Engineer: The target is a heavy-metal-associated domain from an Acidobacteriota protein, and the starting design is an 88-residue minibinder.

Target: MKAELNISGMHCESCAADIQETLAETAGVSYAQVSYNDRQAIVDFDENTVQQATILKKIQDLGYTATIAGELQSGVGA

Starting design: SNYEMPFRFKGKTFTVPVPVRAADLTTDEDDEKIFIVEMELEEGETYRVEIRVRRLPDGRLRFRMKVIRISDGKVVLLNEMKVPADDN

Where does the binder sit?

Analyst: Its sixth strand pairs with the target strand running from S30 to S35, beside the helix carrying A16, Q20 and A24. Its first strand also reaches the target. All structures and changes in binding here are computed predictions, with no measurement to confirm them.

Engineer: The first mutant is M81D. The binder's M81 rests against the target's Y31.

Analyst: It is predicted to impair binding severely, and no reliable pose emerges. A short, charged aspartate is probably a poor substitute for methionine against an aromatic ring.

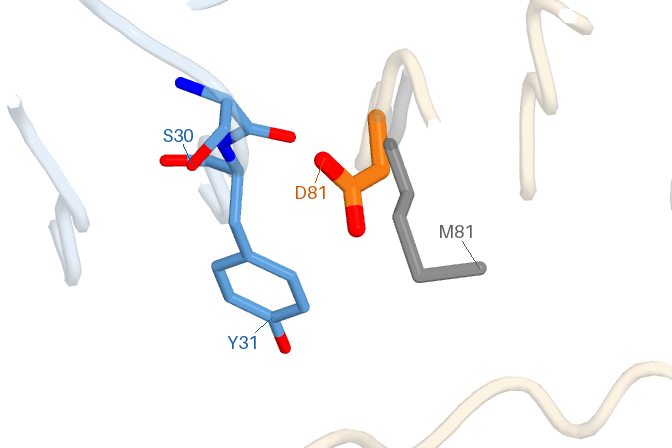
M81D overlaid on the earlier pose near target S30 and Y31, with the old side chain gray, the new one orange and target residues blue. In every panel, a dashed line is a polar contact in that particular model; the text counts only contacts that most of the models share.

Engineer: What about R8L with L77M? R8 forms a salt bridge with target E4, hydrogen-bonds to Q33 through backbone and touches I42. L77 lies against target Q33 and S35.

Analyst: The pair is predicted to impair binding greatly. The E4 bridge and S35 contact disappear, and although binder N79 gains a hydrogen bond to Q33, binder F9, K10 and V76 lose contacts with target N37 and D38. That end of the interface seems to loosen, but neither mutation can be singled out.

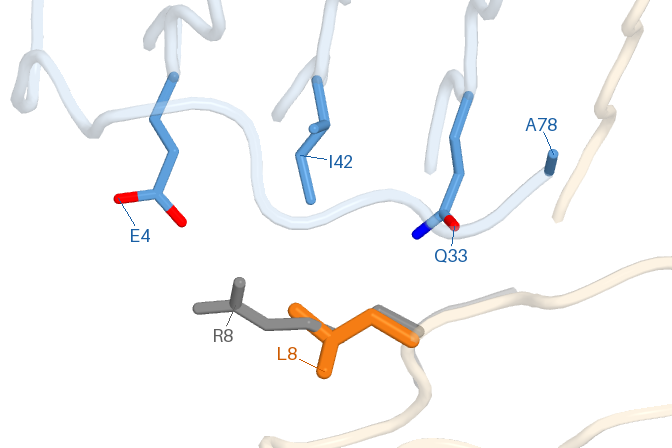
R8L with target E4, Q33, I42 and A78.

Engineer: Next comes F9L with M81H. F9 leans on target N37, and M81 on Y31.

Analyst: Predicted binding falls sharply, with no trustworthy pose. Another polar replacement for M81 may cover Y31 poorly, though F9L could also be responsible.

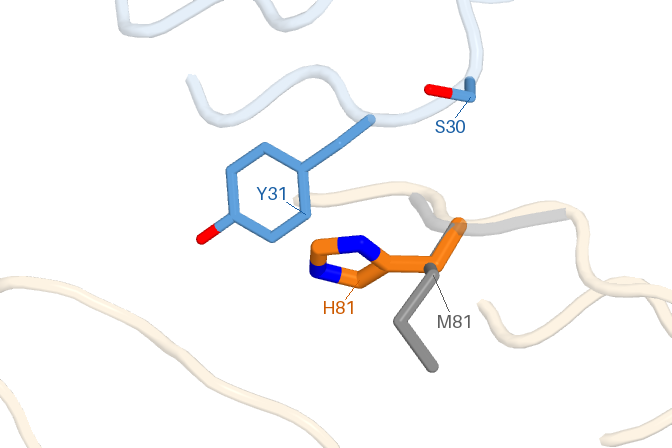
M81H overlaid on the earlier pose near target S30 and Y31.

Engineer: And N79S? N79 hydrogen-bonds to target Y31 and touches both Y31 and Q33.

Analyst: This is predicted to improve binding, so the mutant becomes the template, the design that further mutations build on. Serine keeps the hydrogen bond and the Q33 contact but no longer presses on Y31. A smaller residue may let the paired strands settle together more easily.

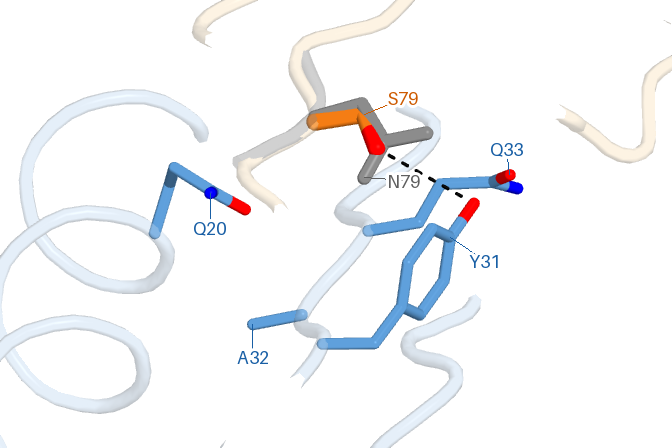
N79S with target Q20, Y31, A32 and Q33.

Engineer: How about P6S with T26S? In this template, P6 has a backbone hydrogen bond to target Y31 and touches target G77. T26, in a loop, has no lasting target contact.

Analyst: Together they are predicted to impair binding badly, and the pose becomes uncertain. Proline's rigidity may help shape the first strand, but its role can't be separated from that of T26.

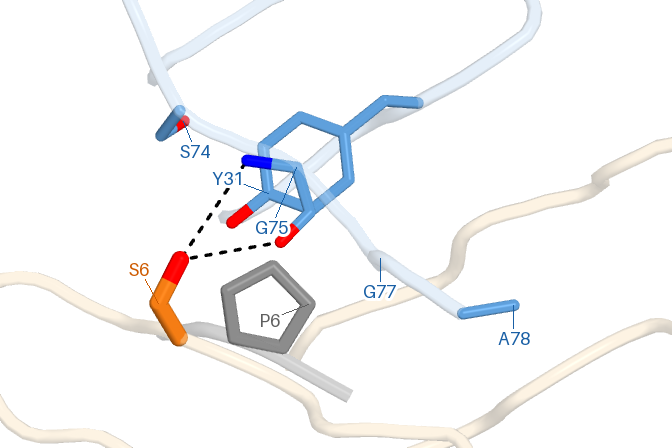
P6S with target Y31, S74, G75, G77 and A78.

Engineer: Take R8Q with E80M. R8 still contacts target E4, Q33 and I42, while E80 sits against A24 and pairs its backbone with A32.

Analyst: The combination is predicted to improve binding, and both mutations join the template. Q8 gives up the salt bridge but retains the other contacts, M80 keeps those of glutamate, and binder S79 gains a backbone hydrogen bond to target Q20. Methionine plausibly suits the nonpolar A24 better than a carboxylate does, though this mutant alone can't assign credit.

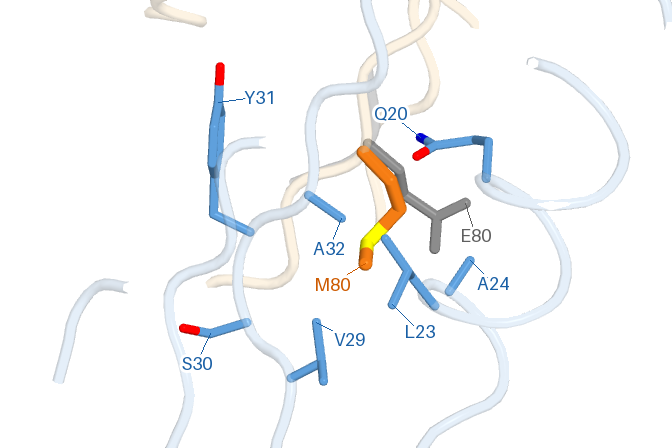
E80M with target Q20, L23, A24, V29, S30, Y31 and A32.

Engineer: What does K74I do? The binder's K74 only grazes target E13.

Analyst: Predicted binding is essentially unchanged, so K74 stays. Isoleucine reaches target Y36, but a contact at the rim apparently adds little.

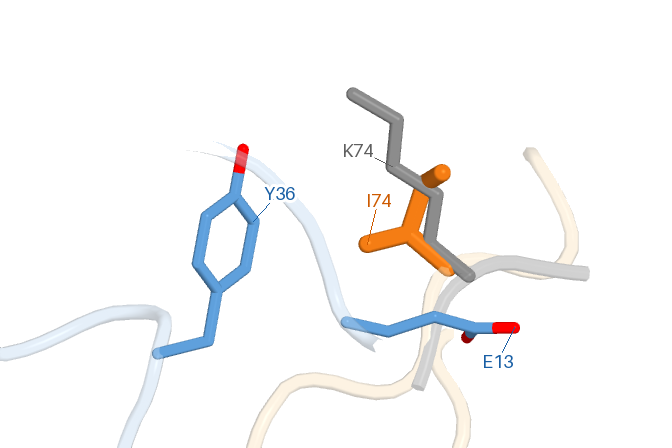
K74I with target E13 and Y36.

Engineer: And Q8W? Q8 has the backbone hydrogen bond to target Q33 and touches I42.

Analyst: It is predicted to make no real difference, and the template keeps Q8. Tryptophan preserves both contacts and adds one with target Y31. There seems to be room for a large ring, but little reward.

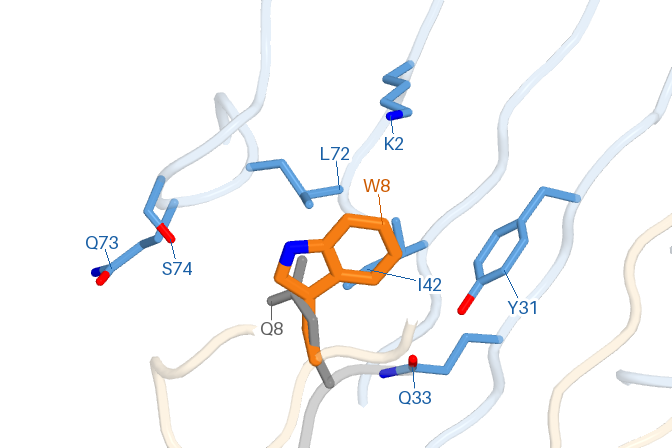
Q8W with target K2, Y31, Q33, I42, L72, Q73 and S74.

Engineer: Then M80Y. M80 lies on target A24, with its backbone paired to A32.

Analyst: That is predicted to impair binding heavily. Tyrosine keeps the pairing, touches A24, Y31 and A32, and hydrogen-bonds to the A24 backbone, while binder K82 loses its own bond to that backbone. The rigid ring may crowd the space between helix and strand and displace the lysine, despite its added contacts.

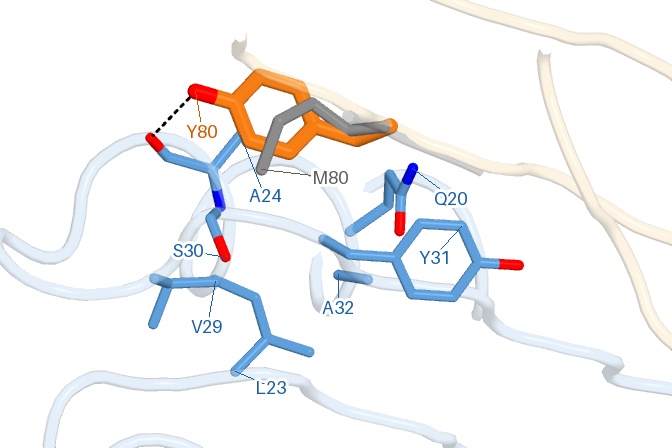
M80Y with target Q20, L23, A24, V29, S30, Y31 and A32.

Engineer: What about F9Y with S79Y? F9 touches target N37. S79 hydrogen-bonds to Y31, has the backbone bond to Q20 and rests on Q33.

Analyst: A large loss of binding is predicted, without a dependable pose. Tyrosine may be too bulky at 79, where shrinking the residue helps, but the added hydroxyl at 9 could matter too.

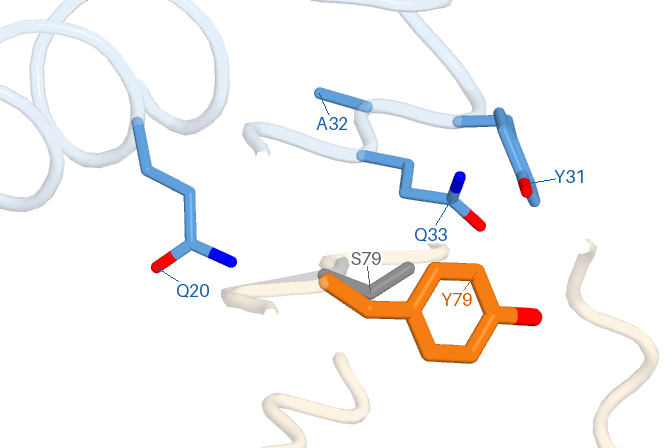
S79Y with target Q20, Y31, A32 and Q33.

Engineer: And S79T alone, starting from those same serine contacts?

Analyst: Binding is predicted to stay about level, so serine remains. Threonine touches target Y31 and Q33 without the Y31 hydrogen bond. The Q20 bond shifts to binder L78, and binder V76 loses its backbone pairing with N37. These rearrangements may roughly cancel.

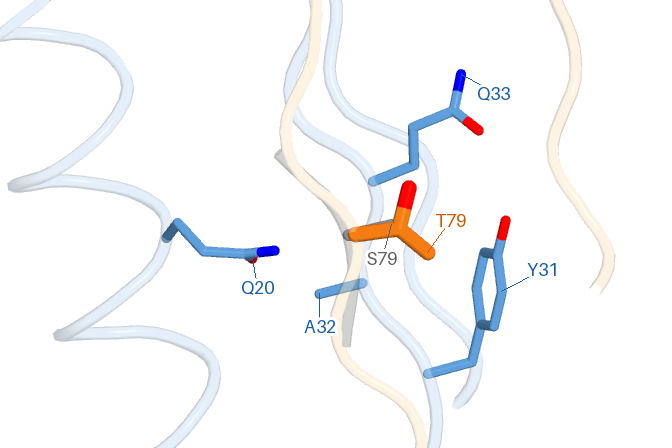
S79T with target Q20, Y31, A32 and Q33.

Engineer: Next is K10M. K10 sits in a binder loop and has a backbone hydrogen bond to target D38.

Analyst: The prediction shows no appreciable change, and K10 is retained. Methionine makes the same bond, which suggests that the lysine's charge contributes little despite the nearby aspartate.

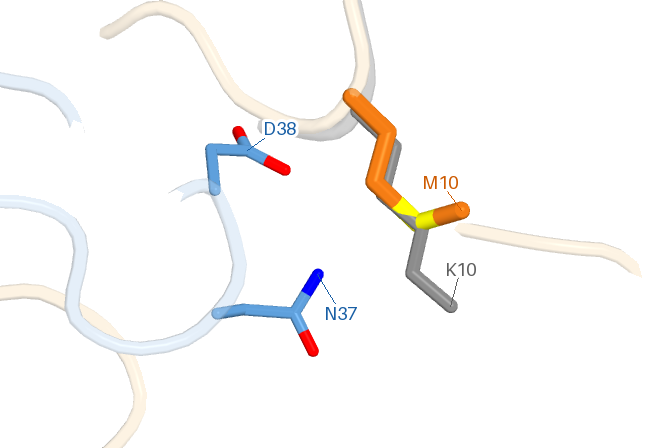
K10M with target N37 and D38.

Engineer: How does L78R fare? L78 nestles against A16, A17 and Q20 on the target helix and pairs its backbone with V34.

Analyst: It is predicted to impair binding. Arginine maintains the pairing and the A17 and Q20 contacts but loses A16. Branched, nonpolar leucine probably fills this alanine-lined patch better than a long, charged chain.

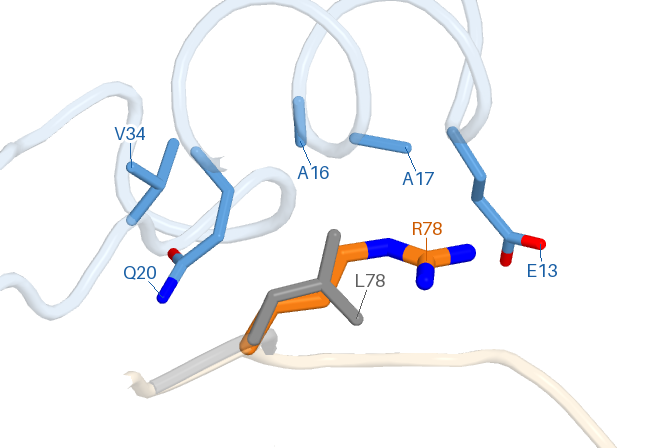
L78R with target E13, A16, A17, Q20 and V34.

Engineer: What about S79A? Serine has its bonds to target Y31 and Q20 and its contact with Q33.

Analyst: Alanine is predicted to improve binding and enters the template. Only the Q33 contact remains, so the contacts alone don't explain the gain. Small size may matter more than hydrogen bonding here, and a polar group is costly to strip of water.

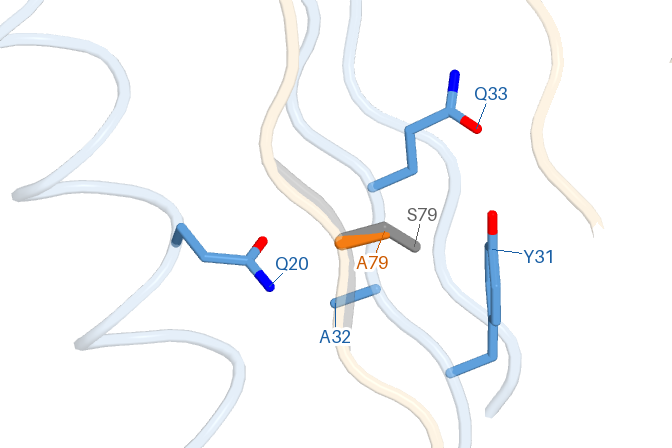
S79A with target Q20, Y31, A32 and Q33.

Engineer: Q8R puts the original arginine back. Q8 currently contacts target Q33 and I42.

Analyst: Predicted binding holds about steady, and Q8 stays. Arginine keeps those contacts and restores the E4 salt bridge, while binder P6 gains contact with Y31. The bridge thus seems dispensable, which points to E80M as the likelier source of the earlier paired gain.

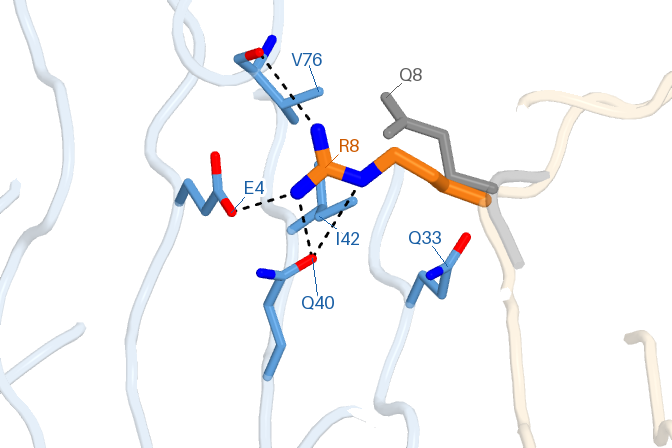
Q8R with target E4, Q33, Q40, I42 and V76.

Engineer: And E29P? The binder's E29 is in a loop with no consistent target contact.

Analyst: It is predicted to leave binding much as it is and isn't adopted. Proline also stays clear of the target. Binder V76 picks up contact with N37, without evident benefit.

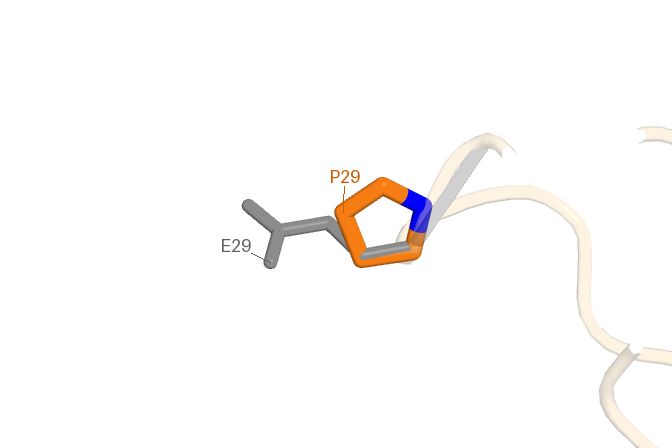
E29P, with no target residue close enough to draw.

Engineer: What of R55K, on the binder's fourth strand? R55 has no stable target contact either.

Analyst: No meaningful shift in binding is predicted, so arginine stays. Lysine preserves the charge and likewise makes no steady contact, which probably leaves the interface undisturbed.

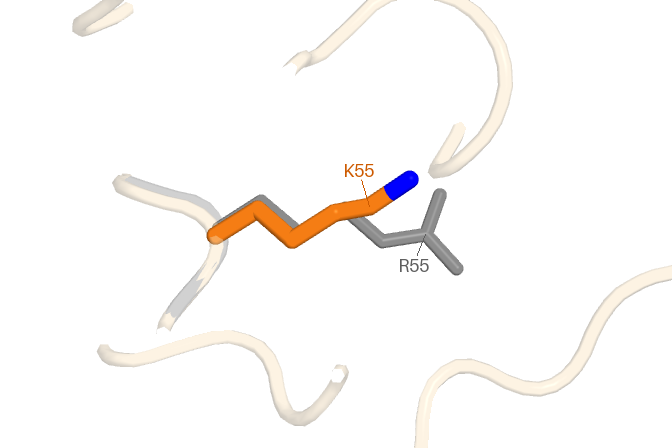
R55K, with no target residue near enough to show.

Engineer: Which design comes out best overall?

Analyst: The one carrying R8Q, N79A and E80M. It is predicted to bind far better than the start, with a confidently modelled interface.

Final design: SNYEMPFQFKGKTFTVPVPVRAADLTTDEDDEKIFIVEMELEEGETYRVEIRVRRLPDGRLRFRMKVIRISDGKVVLLAMMKVPADDN

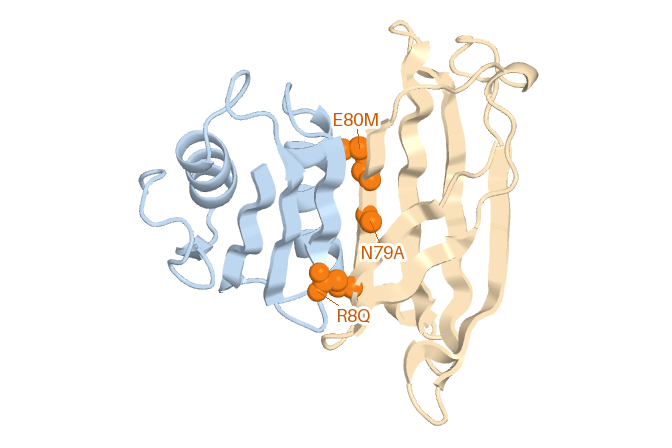
The final complex, with the target pale blue, the binder pale orange and side chains that differ from the start as orange spheres.

Engineer: So what does this target want from a binder?

Analyst: The predictions favor a paired strand, with the backbones of binder V76, L78, M80 and K82 bonded to target Y36, V34, A32 and S30. Toward the helix, they favor nonpolar side chains that fit: leucine at 78 against A16, A17 and Q20, and flexible methionine at 80 against A24, leaving K82 its bond to the A24 backbone. On the strand's other face, they favor a small residue at 79, alanine being the best tried, and methionine at 81 against Y31.

Binder positions 8, 10 and 74 tolerate the single substitutions tried, without gain. Binder R64 forms a salt bridge with target E21 in the final model, but its value is untested. P6, F9 and L77 are prudent to keep, although they change only in paired mutants. The predictions argue against charge at 78 or 81, tyrosine at 80 and possibly at 79, and adding contacts at the expense of fit.